A nanobody against archaeal TusB

The surface that this nanobody covered lay near the C-terminus of TusB, a subunit of an archaeal sulfurtransferase complex. It comprised a helix with several exposed hydrophobic side chains, a short loop, and a strand with accessible backbone. All structures and changes in binding described here came from computation, and none was measured.

Target sequence: MSTLFVIGRPLETETVLATMEGLVAKGEEVHVIFVQGGVVNAADEKLMRRMSFASSLSCLDADAEVIDGVKRVDYLGWVRLIEECEKMVSWT

Starting nanobody: EVQLAESGGGLVEPGGSLRLSCAASGRTSSIYYMGWGRQAPGKQRELVATILGEVLTVYVDSVKGRFTISRDNAKNTVYLQMNSLKPEDTAVYYCNAYEEVEEGIYERSWGQGTQVTVSS

Structure prediction before any mutation:
């Protein structure tokens, strides 16, 4: 089972992180893409280290400054992530 | 639950055209994402084209300029116009959509597929 989390705003609470970790604890893959206002998360070193449990971390912004380990993707990259996952969760 | 029904496949000569349709029925007000994938014999299913929202279309490079995806929101139907068909386009074409099953949570549905055969 694989789930794509689409994060469109700054992550300021533990709620969505706890959900992601719960899925990983069950042996599921979690993939994360930061979009719109959520792209600021990809430049937060502490947060990105906190999210190292994710199978992938991506940012939908070709020009964003991102922490090493976060992949910048375009719309085709986003659609490929969508197609690779069985579920999608939107936090926007 | 959303149900997807593909139509429009068939046998065509190289250089020919086909138009595929995918009609969504059931709980259609919760559909967010619709698109087309294809699976050729002995290969994995691959992305072909998708429409996100009303205006954002995405194509894989191998079909750009030849295929056009469009959507009729009133009918919850997506179309794939396929021109300049090549033998390499031979595959079962599958429609897919994400249905919102809870606020912010989406699950994917696939259609049964429609065969497209391009044969010289």
């Amino acid at each position: 089972m694989s789930t794509l989390f689409v994060i469109g705003r700054p992550l300021e609470t533990e709620t969505v992180l706890a959900t992601m970790e719960g899925l990983v604890a069950k042996g599921e893959e979690v993939h994360v893409i930061f979009v719109q206002g959520g792209v600021v998360n990809a430049a937060d070193e502490k947060l990105m280290r906190r999210m190292s449990f994710a199978s992938s971390l991506s940012c939908l912004d070709a020009d964003a400054e991102v922490i090493d380990g976060v992949k910048r993707v375009d719309y085709l990259g986003w659609v490929r992530l969508i197609e690779e996952c069985e579920k999608m969760v939107s936090w926007t | 639950e959303v149900q997807l029904a593909e139509s429009g496949g068939g046998l065509v000569e190289p250089g020919g055209s086909l138009r595929l349709s995918c009609a969504a029925s059931g709980r259609t007000s919760s559909i967010y994402y619709m698109g087309w994938g294809r699976q050729a014999p002995g290969k994995q299913r691959e992305l072909v084209a998708t429409i996100l929202g009303e205006v954002l279309t995405v194509y894989v490079d191998s079909v750009k300029g030849r295929f056009t995806i469009s959507r009729d929101n009133a009918k919850n139907t997506v179309y794939l116009q396929m021109n300049s068909l090549k033998p390499e386009d031979t595959a079962v074409y599958y429609c897919n959509a994400y249905e919102e099953v809870e606020e912010g949570i989406y699950e994917r549905s696939w259609g049964q597929g429609t065969q497209v055969t391009v044969s010289s």

Residues numbered 75 to 90 below belong to the target, and all others to the nanobody. At the start, CDR2 covered Y75, L76, W78 and V79 on the helix, while CDR1 and CDR3 met the stretch from I82 to S90. Each design was made from the best so far, its parent, and compared with it.

The first design was Y32R/R108S. Y32 had rested on M88, while R108 had formed a salt bridge with E83 and hydrogen bonds to the backbone of I82, E83 and C85. Predicted binding was greatly reduced. No reliable complex emerged, perhaps because serine could not reach the arginine's partners, though the lost tyrosine may also have mattered.

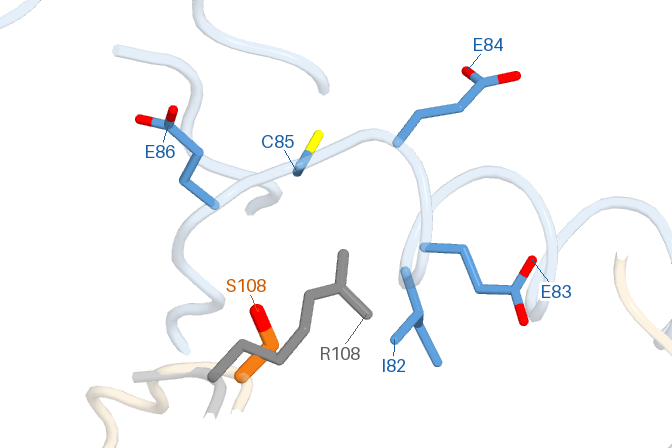
R108S is shown with the old side chain gray, the new one orange, and target residues I82 to E86 blue. In every panel, a dashed line is a polar contact in that particular model; the text goes by what most predictions agree on, which may be fewer bonds.

In the parent of N96D/G104S/E107L, N96 had grazed E83, G104 had paired backbones with S90, and E107 had formed a salt bridge with K87. The design ranked worse. S104 added a hydrogen bond to S90, but D96 put negative charge beside E83 and L107 gave up the salt bridge, suggesting an electrostatic cost.

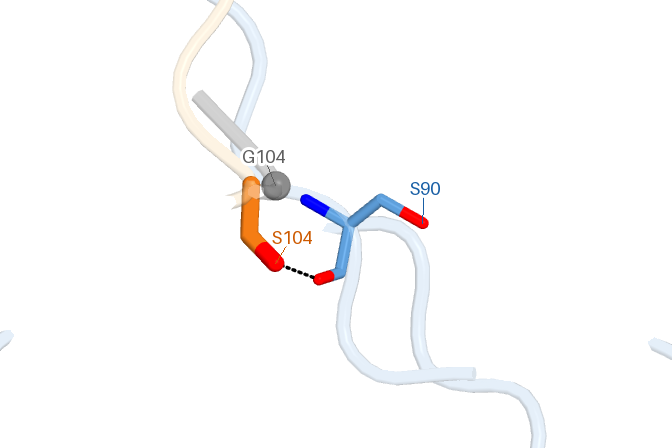
G104S is shown beside target residue S90.

Y98N/Y106S replaced two tyrosines. Y98 had touched I82, K87 and M88 and hydrogen-bonded to the backbone of I82 and C85, while Y106 had lain against M88 and paired with its backbone. The change was computed to be unfavorable. S106 kept both contacts, but N98 only brushed the target and R108 lost its salt bridge, so the smaller residue at 98 was the likelier cause.

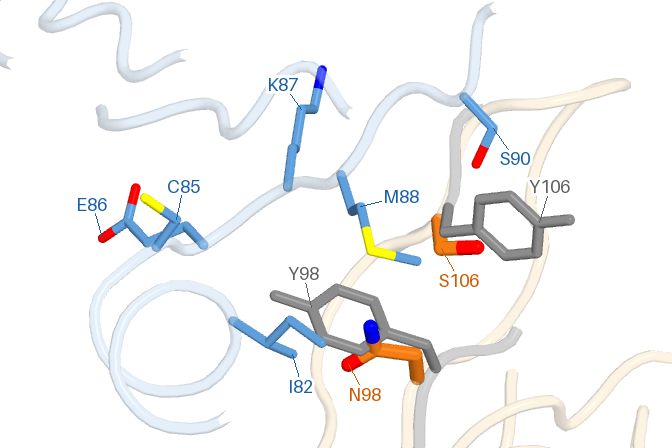
Y98N/Y106S is shown with target residues including I82, K87 and M88.

Y33F/Y106D altered Y33, which had touched I82 and hydrogen-bonded to E83, along with Y106, the partner of M88. It ranked far worse, and the nanobody could not be placed reliably. Losing a hydroxyl at 33 or putting charge against methionine could each have contributed.

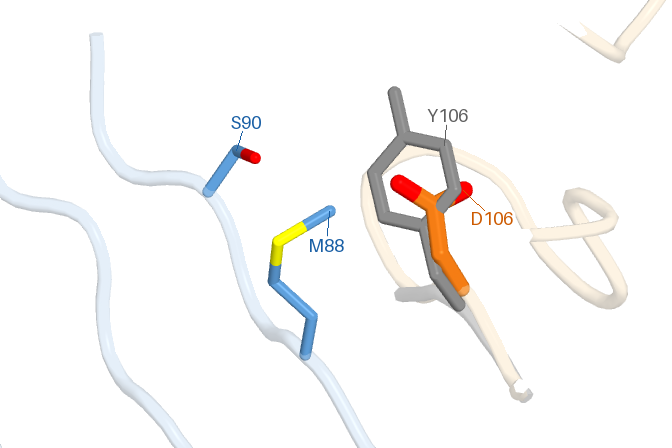
Y106D is shown with target residues M88 and S90.

Next came L52R/E107I, where L52 had leaned on W78 and E107 had paired with K87. Predicted binding was reduced. R52 scarcely met W78, L56 left Y75, and I107 touched K87 without a salt bridge. Both hydrophobic contact and charge pairing appeared to suffer.

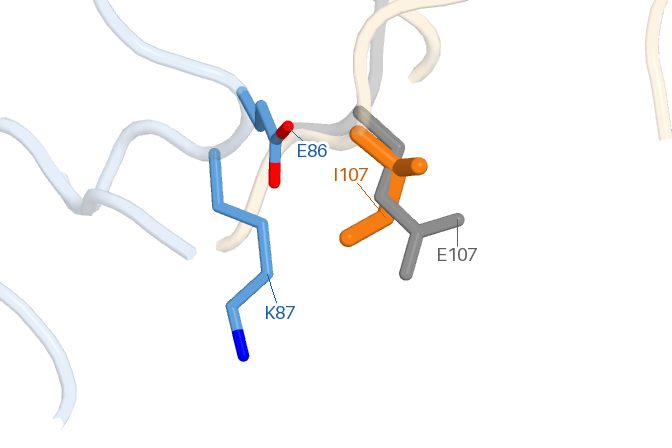
E107I is shown beside target residues E86 and K87.

T50F/Y98V/I105V changed T50 on V79, Y98 between I82 and M88, and I105, which had skimmed M88 and V89. This design ranked worse. F50 reached E83 as well as V79, but V98 kept only faint contact with I82 and M88. Valine was probably too short to replace the ring.

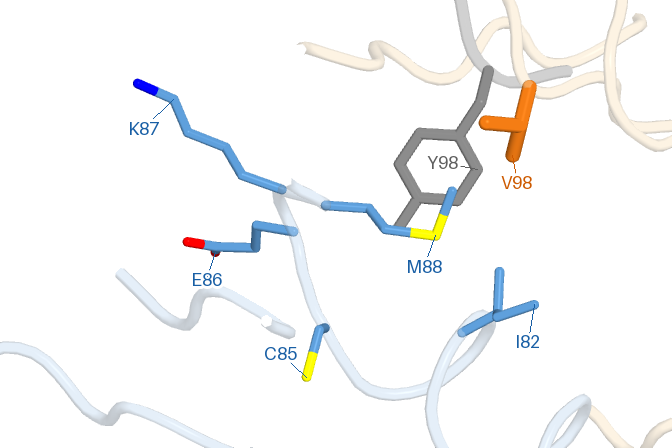
Y98V is shown with target residues I82 and C85 to M88.

Y106G/E107S removed the side chains that had met M88 and K87. It was computed to be strongly unfavorable and gave no dependable structure. Flexible glycine may have loosened the backbone pairing just as serine removed the neighboring salt bridge.

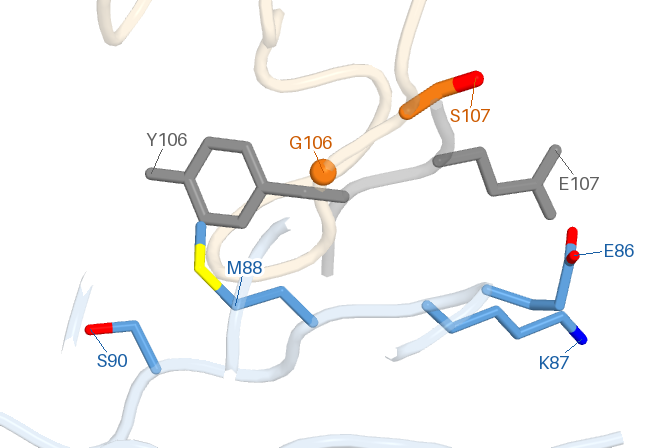
Y106G/E107S is shown with target residues E86, K87, M88 and S90.

Y98H/E107F/R108S replaced residues that had supplied both salt bridges, to K87 and E83, and the hydrogen bonds to the end of the helix. Predicted binding was sharply reduced. With no trustworthy complex to inspect, the loss of several polar anchors was only a plausible explanation.

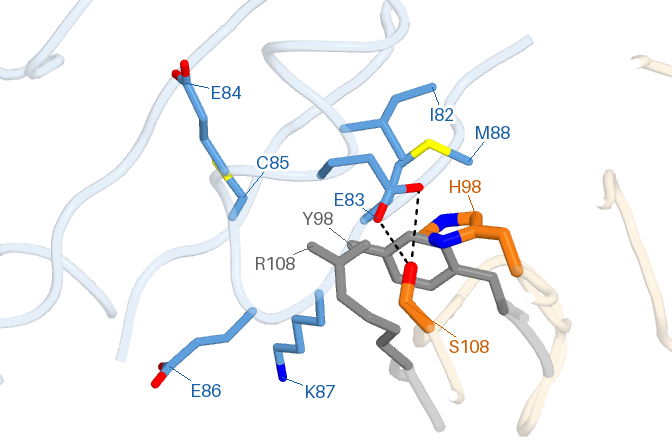
Y98H/R108S is shown with target residues I82 to M88.

In the parent of G53L/L56I/Y98W, G53 had made no lasting contact, L56 had touched Y75, and Y98 had spanned helix and strand. The design ranked better and became the parent. L53 reached W78, I56 stayed on Y75, and W98 lay against I82, E86, K87 and M88 without the tyrosine's hydrogen bonds. Added nonpolar contact at 53 or 98 probably helped.

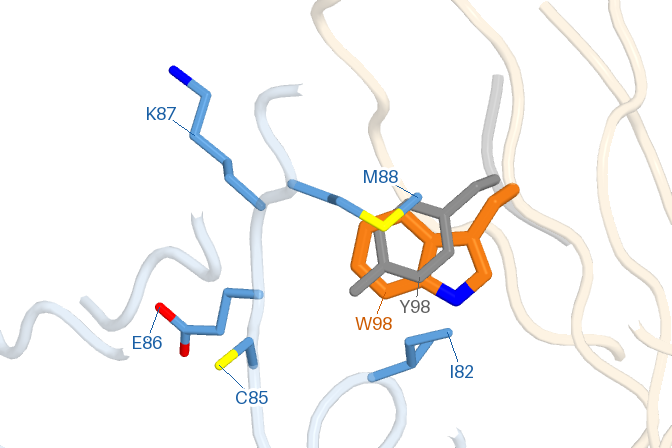
Y98W is shown with target residues I82 and C85 to M88.

Y33K/I56L exchanged the tyrosine that had met I82 and E83 and restored leucine against Y75. It ranked far worse. K33 formed a salt bridge with E83 and L56 kept Y75, although R108 lost its close fit against E83. These contacts did not explain so large a drop, but they showed that a new salt bridge did not guarantee a gain.

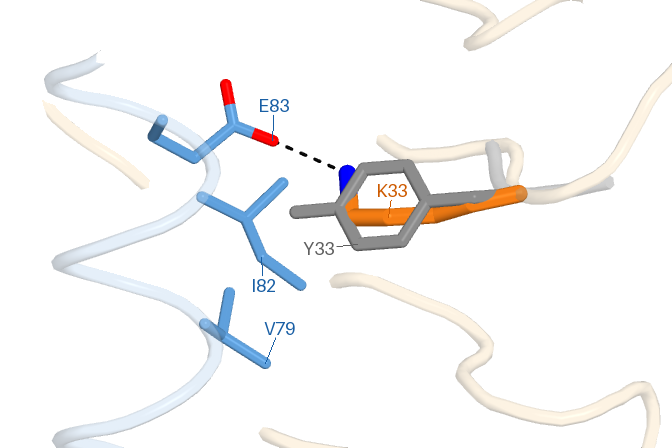
Y33K is shown with target residues V79, I82 and E83.

L52S/Y59H/Y106G altered L52, which had by then covered Y75 and W78, Y59 at the fringe of L76, and Y106 on M88. The combination was computed to be highly unfavorable, with no reliable placement. Stripping large side chains from both helix and strand contacts was the likely problem.

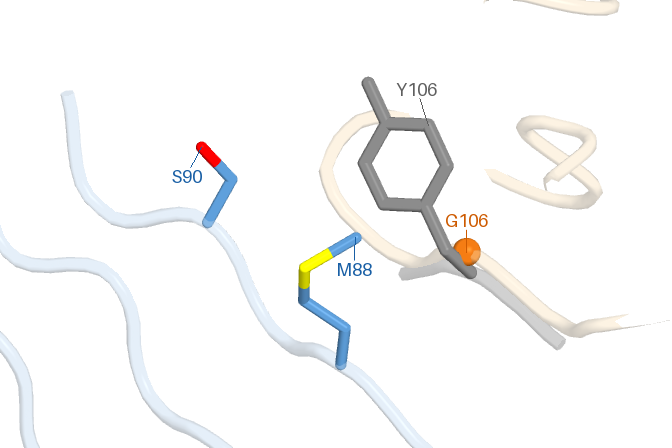
Y106G is shown beside target residues M88 and S90.

For I56N/Y59H/N96D, the old contacts were I56 on Y75 and light touches from Y59 to L76 and N96 to E83. Predicted binding was reduced. N56 still met Y75, H59 had no stable partner, and D96 again sat near E83. Charge repulsion, or a polar amide against the ring of Y75, may have been responsible.

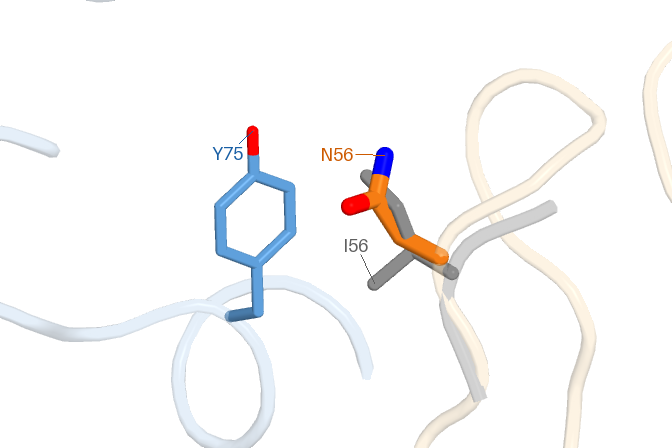
I56N is shown beside target residue Y75.

V58Y/Y106M replaced V58, which had nestled among Y75, L76 and V79, and Y106 on M88. The design ranked far worse. M106 preserved the M88 contacts, but Y58 lost Y75, and R108 lost its hydrogen bonds to the backbone of E83 and C85. The bulkier residue at 58 may have shifted the nanobody on the helix.

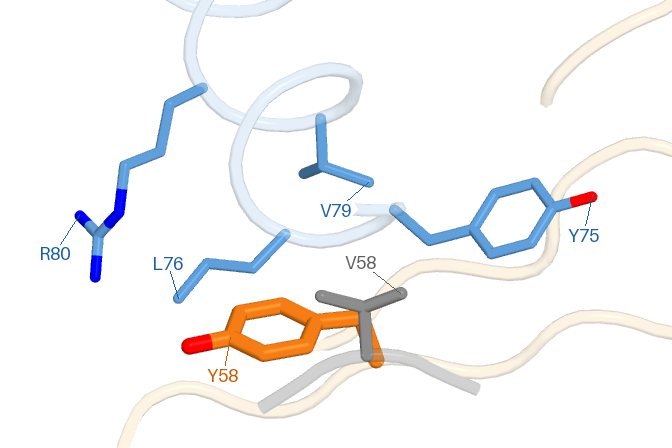
V58Y is shown with target residues Y75, L76, V79 and R80.

Y33T/W98F shrank Y33, the partner of I82 and E83, and W98, which had covered I82 and E86 to M88. Predicted binding was improved, and both substitutions were carried forward. T33 kept I82 but lost the hydrogen bond, F98 kept the tryptophan's partners, and Y32 gained W78 and I82. The smaller side chains perhaps let Y32 settle against the helix.

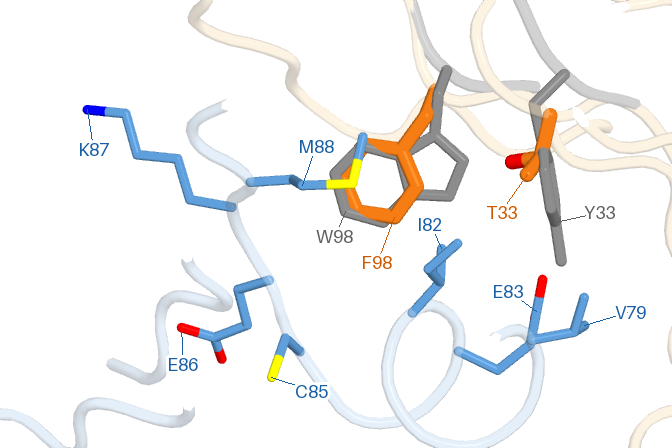
Y33T/W98F is shown with target residues including I82, E83 and M88.

T33S/N96H/Y106H changed T33 on I82, N96 at the edge of E83, and Y106 on M88. It was computed to be unfavorable. The histidines added hydrogen bonds to E83 and S90, but S33 and Y32 withdrew from I82, and E107 lost K87. Those losses apparently outweighed the new polar contacts.

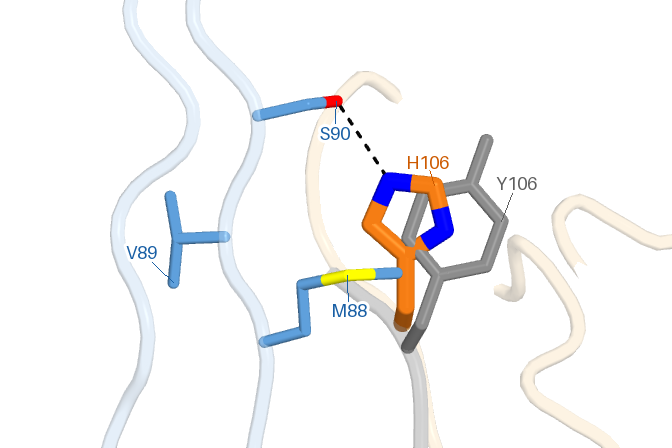
Y106H is shown with target residues M88, V89 and S90.

F98W/E99D replaced F98, which had touched I82 and E86 to M88, and E99, which had lacked a regular partner. This design ranked better and became the parent. W98 added contact with C85 and a hydrogen bond to E83, while D99 stayed off the target and T33 left I82. The larger ring and its NH donor plausibly helped in this setting, though an indirect effect of D99 remained possible.

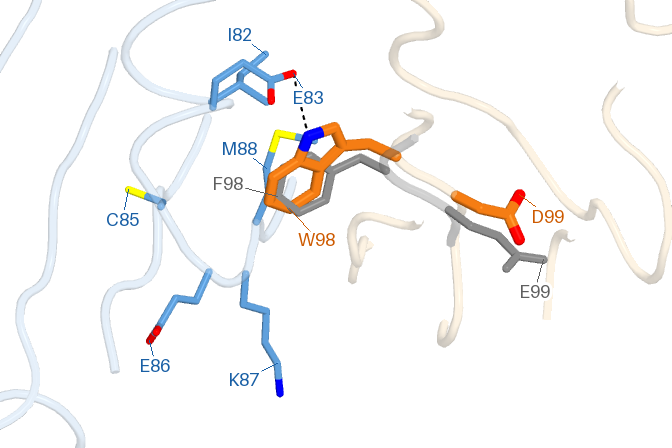
F98W/E99D is shown with target residues I82, E83 and C85 to M88.

S29D/W98H altered S29, which had made no consistent contact, and W98, which had reached from I82 to M88. Predicted binding was reduced. D29 found no partner. H98 met I82 and E83 but gave up the loop and strand, and R108 lost its salt bridge. Histidine was probably too small and polar to span the site.

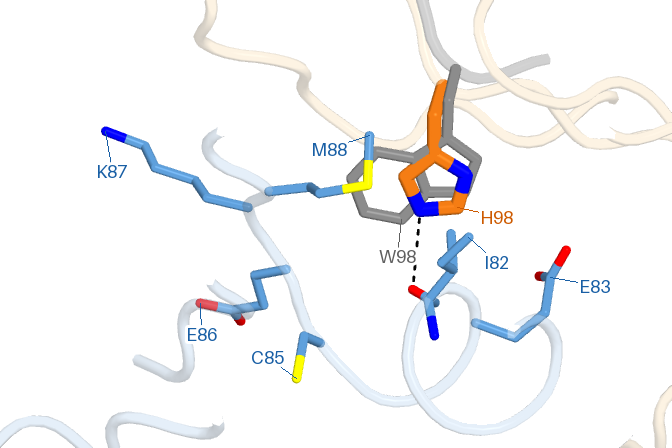
W98H is shown with target residues I82, E83 and C85 to M88.

The best design overall was the one produced by F98W/E99D. It differed from the start by Y33T/G53L/L56I/Y98W/E99D, ranked far better, and had a confidently predicted interface.

Its sequence was: EVQLAESGGGLVEPGGSLRLSCAASGRTSSIYTMGWGRQAPGKQRELVATILLEVITVYVDSVKGRFTISRDNAKNTVYLQMNSLKPEDTAVYYCNAWDEVEEGIYERSWGQGTQVTVSS

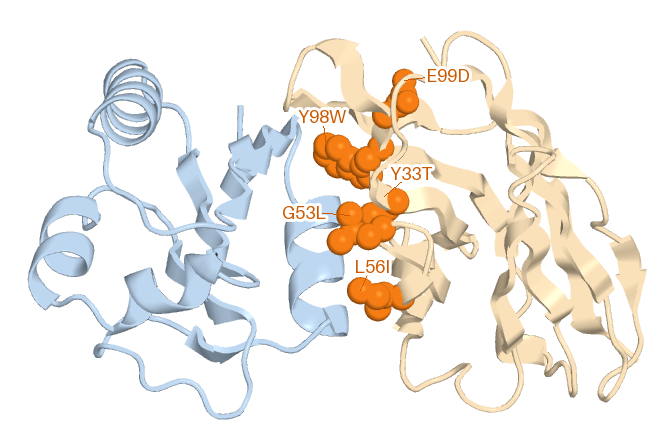
The whole complex is shown with the target pale blue, the nanobody pale orange, and side chains that differ from the start as orange spheres.

Because every design combined substitutions, the lessons for single positions remained inferences. Over the target's helix, the predictions favored compact, largely nonpolar side chains at nanobody positions 47, 50, 52, 56 and 58, with Y32 covering W78, I82 and M88. Between helix and strand they favored a large aromatic at 98, with tryptophan in the best design. Along the strand they favored backbone pairing through G104 and Y106, supported by two matched charges, E107 for K87 and R108 for E83.

The predictions went against designs with a small or polar residue at 98, an acid at 96, lysine at 33, a bulky ring at 58, or any tested replacement of L52, Y106, E107 or R108. On the whole, they favored closer hydrophobic coverage of this surface with the backbone pairing and both salt bridges intact.